# Reading the interface between a helical minibinder and a bacterial immunity protein

The target is an Enterobacterales immunity protein from a contact-dependent growth inhibition system, or possibly one domain of it. The binder has 65 residues.

Target sequence: MKFENIAYLLGAYFHQDWFYDAPSPDDVIRNFIERESTARILALKQELDQLLDSDKASISDSFIIDNNGYYDPHVDGLTVYEWLKKIQMMLI

Starting binder: MSEELLREFEAKVRRAFEIFVKLLEQLKAEAGNLSEEEIEERAEQYYRYFLGMLRITAERFRRRQ

Computed backbone of the complex, before any changes:
């Protein structure tokens, strides 16, 4: 799996019940940062850096679904690319 | 979609709706500390996330057909 830490974030944290666990997607990311090892957080950041280094047009609108995530950034007025970029910035 | 897949879909939709209802009940319990505008904003946010969850659930089950 090329982006295994992104897939882990999406599948394990943005599971079907994510919204009951946290009041917003940002809070889900904060939970990830609080709960996961420094090594996993750095690996996620490196994967996001690699993924987002290319033209944003290369990221499928179905990326989150393909990685078993239950969050639709459209409901917050964001494209998939914009949301992934937001996560990248939160990890700096 | 098979009958088994339809039942799985319905269970997932029901779960999403149950979460939405629970969040609204929590909002009602906190409402005394919030303006009417803040209450409406949170309820709308919960509804948008519920709809997003339904869309994703439907797409995931469509792909399994």
């Amino acid at each position: 799996m090329k982006f295994e830490n992104i897939a882990y974030l999406l599948g394990a944290y943005f599971h079907q019940d994510w919204f009951y666990d946290a009041p917003s997607p940002d809070d889900v990311i904060r939970n990830f940062i609080e709960r996961e090892s420094t090594a996993r957080i750095l690996a996620l950041k490196q994967e996001l850096d690699q993924l987002l280094d290319s033209d944003k047009a290369s990221i499928s609108d179905s990326f989150i679904i393909d990685n078993n995530g239950y969050y639709d950034p459209h409901v917050d007025g964001l494209t998939v690319y914009e949301w992934l970029k937001k996560i990248q910035m939160m990890l700096i | 979609m098979s009958e088994e897949l339809l039942r799985e879909f319905e269970a997932k939709v029901r779960r999403a709706f149950e979460i939405f209802v629970k969040l609204l009940e929590q909002l009602k319990a906190e409402a005394g500390n919030l303006s009417e505008e803040e209450i409406e904003e949170r309820a709308e946010q919960y509804y948008r996330y519920f709809l997003g969850m339904l869309r994703i659930t439907a797409e995931r089950f469509r792909r399994r057909q």

The site spans two stretches of the target. Q16 to P25 includes aromatic W18, F19 and Y20, while S62 to D76 mixes I65, Y70, Y71 and V75 with acidic D66, D72 and D76. The binder's first helix lies along the first stretch, and its second helix reaches both.

All structures and outcomes here are computed predictions, and none has been tested at the bench. Each mutant is made from the running best and compared with it.

## Mutant 1

With R48→F, R60→A and R63→M, the binder ranks worse than the start, which remains the running best. These second-helix arginines all have polar partners on the target: R48 reaches D76 and the V75 backbone, R60 hydrogen-bonds to N68 and Y70, and R63 pairs with D66. Their nonpolar replacements only graze the surface. Lost polar contacts probably explain the decline, though the individual costs are unknown.

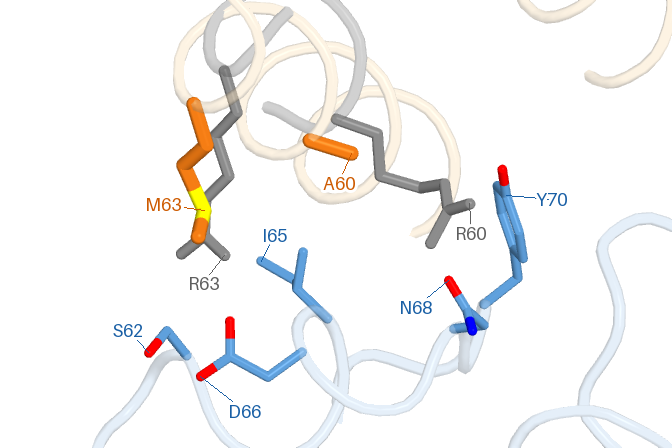
Binder R63→M and R60→A near target I65, D66, N68 and Y70, with old side chains gray, new ones orange and target residues blue. Only one of the repeated predictions is pictured each time, with dashes for its possible hydrogen bonds; only those that persist from model to model count as bonds in the text.

## Mutant 2

M53→H with R63→L is computed to be unfavorable and is discarded. Binder M53 originally rests against target W18, and binder R63 meets target I65 and D66. The mutant cannot be placed reliably, so its contacts are unknown. A more polar group beside the tryptophan and a missing salt bridge are both plausible costs.

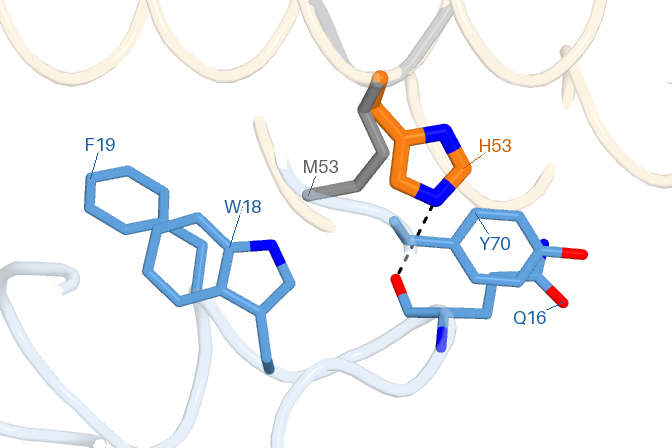
Binder M53→H with target Q16, W18, F19 and Y70.

## Mutant 3

With K12→E and I19→N, predicted binding is improved, and both are carried forward. On the first helix, N19 keeps the isoleucine's contact with target Y20, and its amide adds a hydrogen bond to target D17. Binder position 12 trades contact with target Q16 for a hydrogen bond to target Y70, while binder R15 gains one to Q16. Better polar pairing may explain the gain, but neither substitution is tested alone.

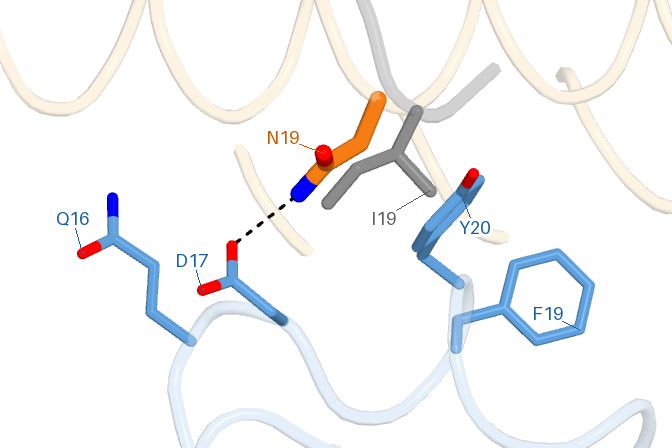
Binder I19→N with target Q16, D17, F19 and Y20.

## Mutant 4

Combining L6→E, E18→I and L23→R scores far above the running best, and all three first-helix substitutions are kept. Binder L23 simply lies against target F19 and Y20. Arginine hydrogen-bonds to their backbone and makes close contact with target F19, A22 and P23, using a long side chain tipped with hydrogen-bond donors. Binder positions 6 and 18 have no persistent target contact before or after, so R23 is the likeliest contributor, though it is not isolated.

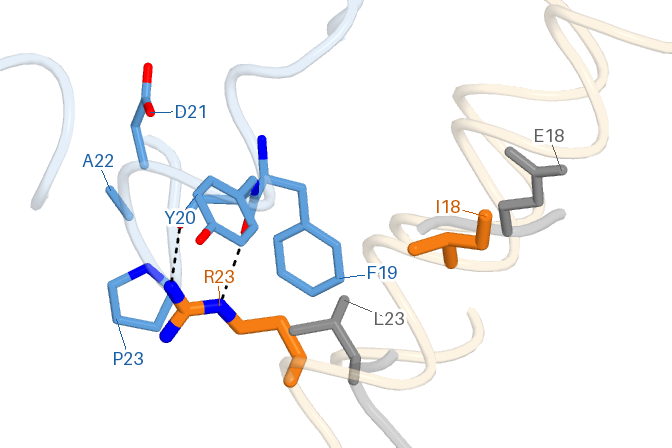
Binder L23→R and E18→I, with target residues F19 through P23.

## Mutant 5

K28→L, M53→A and I56→R greatly reduce predicted binding and are dropped. Binder I56 normally sits among target I65, Y70, Y71 and D72, whereas binder M53 makes only light contact and K28 none that persists. The mutant's placement is too uncertain to read. Arginine may fit poorly in the largely hydrophobic space around position 56, but the other substitutions could also matter.

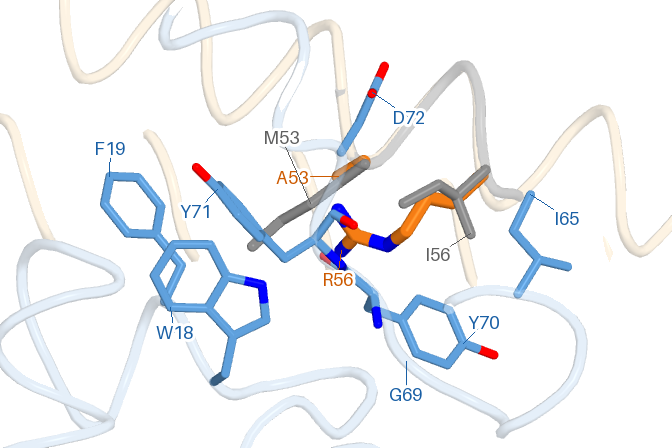
Binder I56→R and M53→A laid onto the earlier design's pose, near target W18, I65, Y70, Y71 and D72.

## Mutant 6

The mutant carrying R23→L and G52→P ranks far worse and is set aside. Leucine touches target Y20 but cannot reproduce the arginine's hydrogen bonds. Binder P52 sits closer against target V75 than glycine does, yet proline lacks the backbone NH that a helix needs. Either the lost bonds or a strained second helix could account for the result.

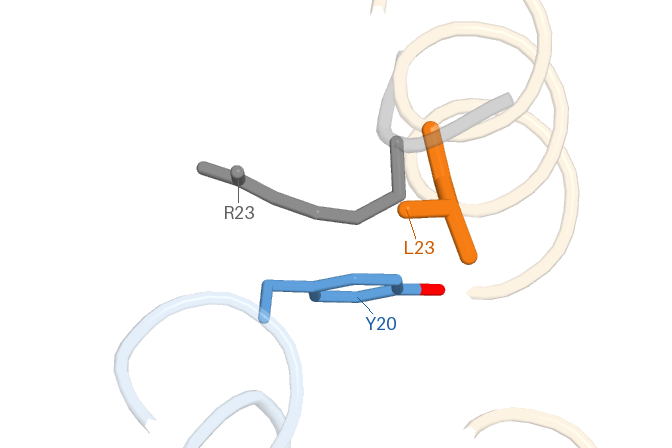
Binder R23→L near target Y20, with the old binder laid onto the new pose.

## Mutant 7

After F20→R and R55→M, predicted affinity decreases sharply, so the running best stands. Binder F20 only brushes target F19, and binder R55 lightly meets target D72 and V75. Neither replacement holds a contact. Elsewhere, binder R23 loses its hydrogen bond to the target F19 backbone, suggesting that residues with little direct contact can help position others.

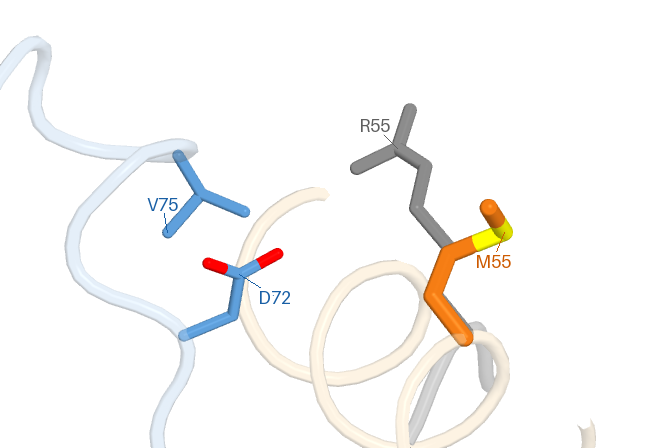
Binder R55→M with target D72 and V75.

## Mutant 8

R23→I, Y46→F and R63→V together score far below the running best and are not kept. Binder I23 touches target F19 and Y20 without bonding to their backbone. Binder F46 retains only a glancing contact with target P23, and V63 gives up the salt bridge to target D66. Each substitution removes a polar group, and hydrophobic contact apparently does not compensate.

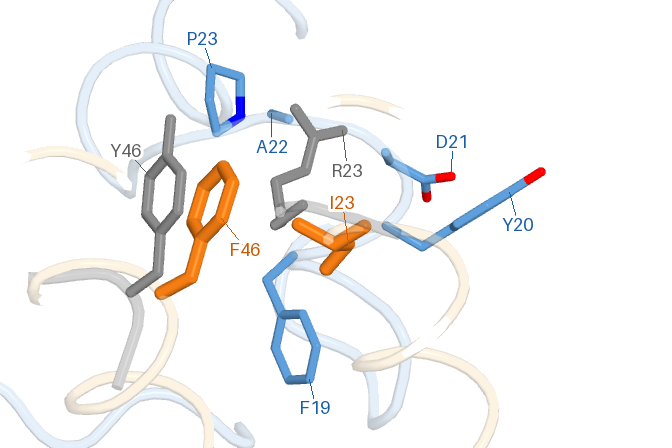
Binder R23→I and Y46→F with target F19 through P23.

## Mutant 9

Pairing R23→W with Y46→V is computed to be strongly unfavorable, and neither is retained. Tryptophan lies against target F19 and Y20 but makes none of the arginine's backbone hydrogen bonds. The shorter binder V46 still reaches target F19 but loses P23. Aromatic bulk at binder position 23 seems an inadequate replacement, at least in this combination.

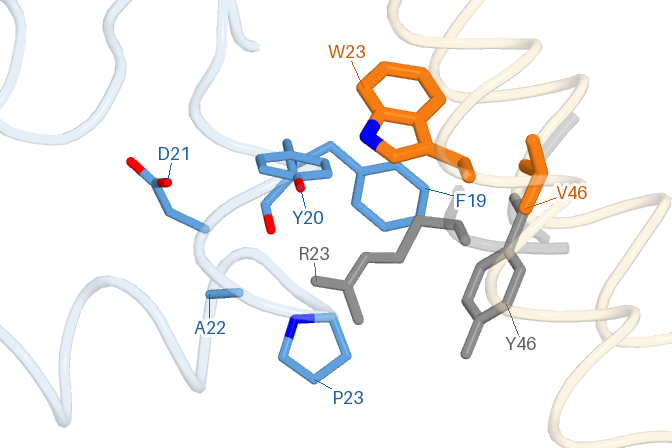
Binder R23→W and Y46→V beside target F19, Y20 and P23.

## Mutant 10

E12→R and Q45→R leave predicted binding essentially unchanged, and the running best stays. Binder R12 adds a hydrogen bond to target Q16 as binder R15 loses its own, so the effects may cancel. Binder R45, like the glutamine before it, only skims the surface near target D76. Added positive charge brings no automatic benefit at this acidic site.

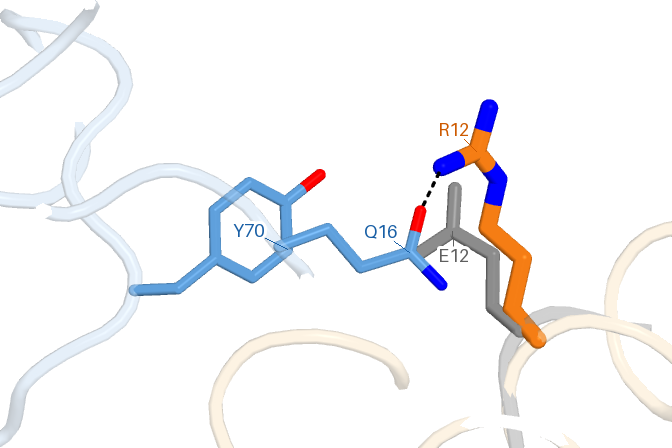
Binder E12→R with target Q16 and Y70.

## Mutant 11

With R15→P and Q45→F, the design ranks far worse and is discarded. Binder R15 supplies a hydrogen bond to target Q16 and a salt bridge to D17. Proline meets target Y20 instead, and binder N19 also loses its bond to D17. Because binder F45 makes only faint contacts, disruption along the first helix is the likelier cause.

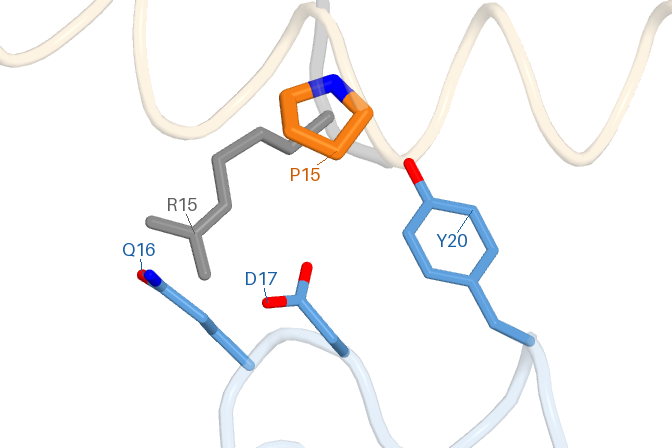
Binder R15→P with target Q16, D17 and Y20.

## Mutant 12

R23→K with A43→I reduces predicted binding and is not adopted. Lysine preserves the charge and the hydrogen bond to the target F19 backbone, but loses the bond to Y20 and the contacts with A22 and P23. Binder position 43 has no lasting target contact in either form. This suggests that arginine's broad guanidinium group offers something beyond charge.

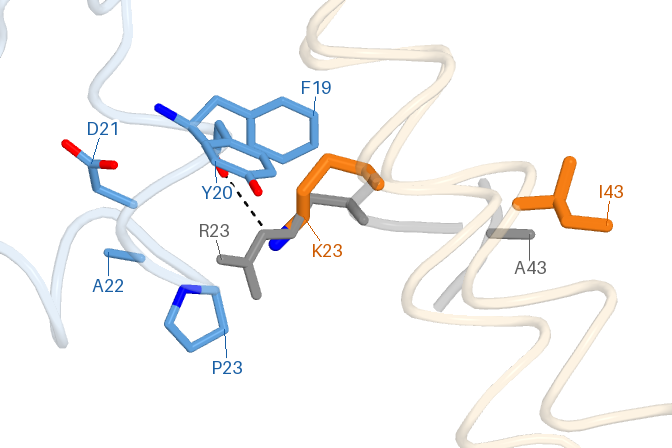
Binder R23→K and A43→I, with target F19 through P23.

## Mutant 13

K22→W, Y46→M and G52→A score about level with the running best, which is retained. Binder W22 leans on target Y20 as lysine does, binder M46 keeps target F19 but loses P23, and binder A52 stays in light contact with target D72 and V75. These positions appear to allow some variety, and the tyrosine hydroxyl at 46 seems dispensable here.

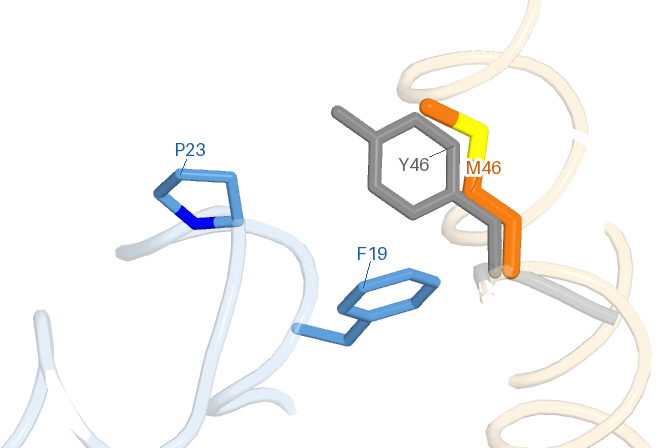
Binder Y46→M with target F19 and P23.

## Mutant 14

Predicted affinity decreases greatly with R23→F and R60→K, so both are dropped. Phenylalanine holds no stable target contact in place of the arginine's network. Binder K60 still hydrogen-bonds to target Y70 but no longer lies against it. Position 23 shows the greater loss of contact, although both substitutions may contribute.

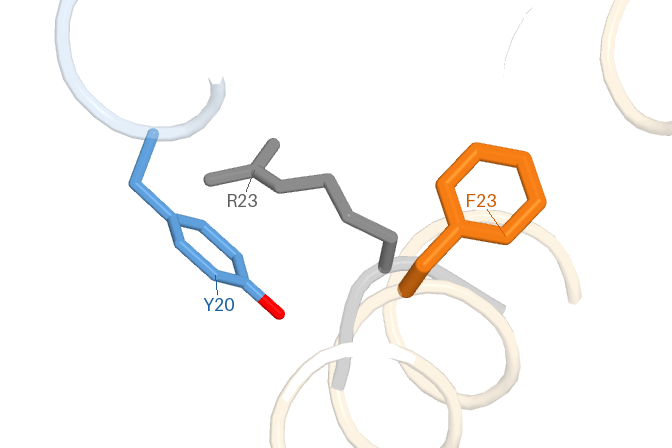
Binder R23→F near target Y20, with the old binder laid onto the new pose.

## Mutant 15

The mutant with E40→R and T57→I ranks better and becomes the running best. Neither new second-helix residue touches the target consistently, and the old T57 only brushes target Y70. Binder M53 gains contact with Y70, but that also happens in mutants that rank worse, and binder R23 loses contact with target A22. The contacts do not explain this improvement.

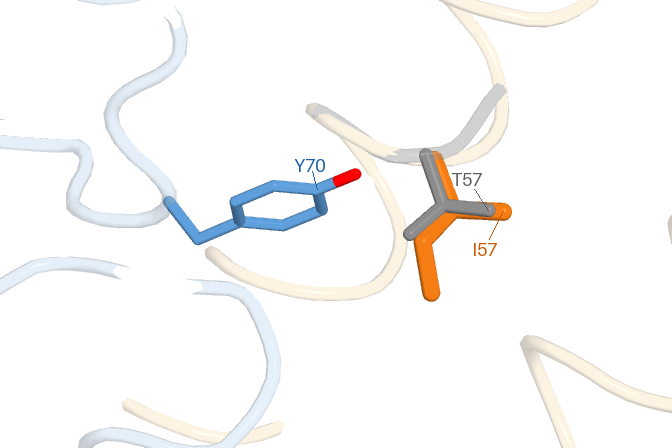
Binder T57→I with target Y70.

## Mutant 16

R23→K and R60→K score far below the running best and are not carried forward. Binder K23 keeps its hold on target F19 but loses P23 and the Y20 backbone. Binder K60 keeps only the hydrogen bond to target Y70. Since charge is conserved, the decline points to arginine's shape and hydrogen-bonding capacity at one or both positions.

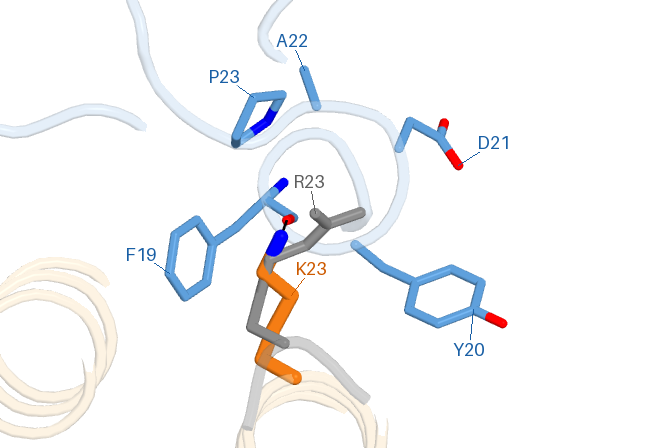
Binder R23→K beside target F19, Y20 and P23.

## Mutant 17

Introducing R23→P and Y46→F is computed to be highly unfavorable, leaving the running best in place. Binder F46 preserves the tyrosine's contacts with target F19 and P23. The new proline touches target F19 but offers no hydrogen-bond donor and may distort the first helix, making it the more probable cause.

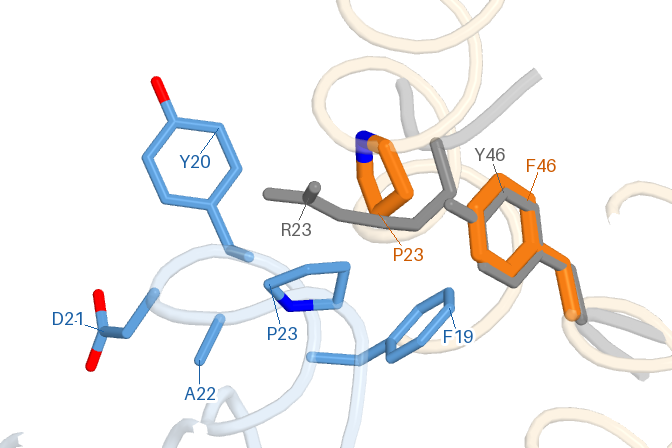
Binder R23→P and Y46→F with target F19 through P23.

## Mutant 18

With Y49→G and R60→K, predicted binding is reduced, and neither is kept. Binder Y49 bridges both target stretches, touching W18, F19, S24, P25, Y71 and V75 and hydrogen-bonding to D76. Glycine loses all of this, which probably contributes to the decline. Binder K60 contacts target I65 and Y70 without the former hydrogen bond. Mutant 16 shares R60→K and falls further, so the extent of lost contact is an imperfect guide to cost.

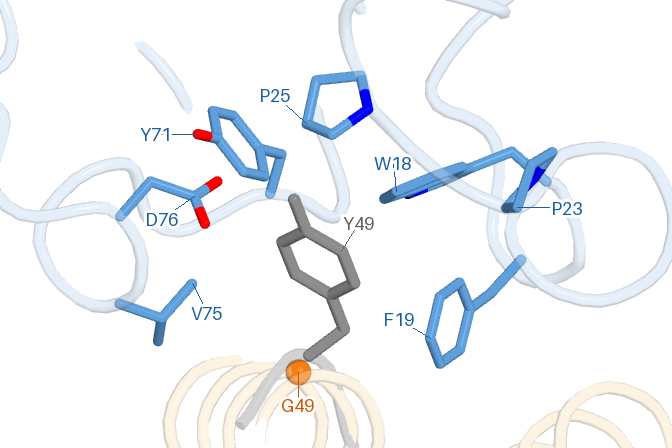
Binder Y49→G with target W18, F19, P25, Y71, V75 and D76.

## What the target wants from a binder

The overall best is mutant 15, which carries L6→E, K12→E, E18→I, I19→N, L23→R, E40→R and T57→I. It ranks far better than the start, and its interface is predicted with confidence.

Final binder: MSEELEREFEAEVRRAFINFVKRLEQLKAEAGNLSEEEIRERAEQYYRYFLGMLRIIAERFRRRQ

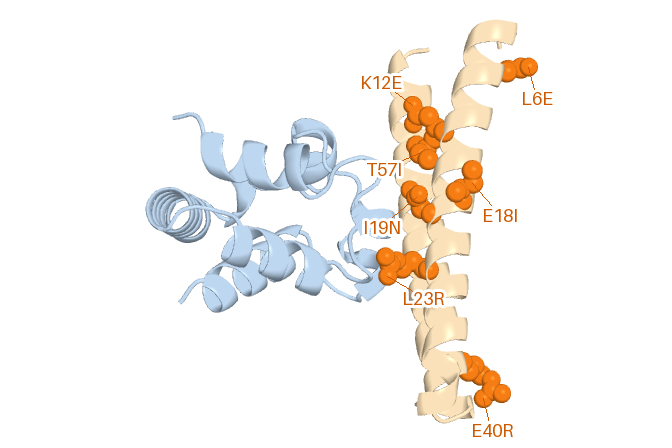
The final complex, with the target pale blue, the binder pale orange and side chains that differ from the start as orange spheres.

On the binder's first helix, the predictions favor polar side chains that both bond to the target and lie against it. R15 and N19 engage target D17, with R15 also reaching Q16. The most consistent preference is for arginine at position 23, bonding to the backbone of target F19 and Y20. Every mutant that replaces it ranks worse, although each also changes something else.

On the second helix, the favored design has a hydrophobic center with polar partners alongside. Binder Y49 spans both target stretches, M53 meets target W18 and Y70, and I56 sits among target I65, Y70 and Y71. Binder R60 and R63 supply a hydrogen bond to target Y70 and a salt bridge to D66, respectively. Binder positions 12, 22, 45 and 46 appear more tolerant.

The predictions argue against proline within either helix, against stripping or charging the hydrophobic center, and against exchanging well-paired arginines for nonpolar residues. Even lysine, with the same charge, is not expected to stand in fully for arginine at binder positions 23 and 60 together.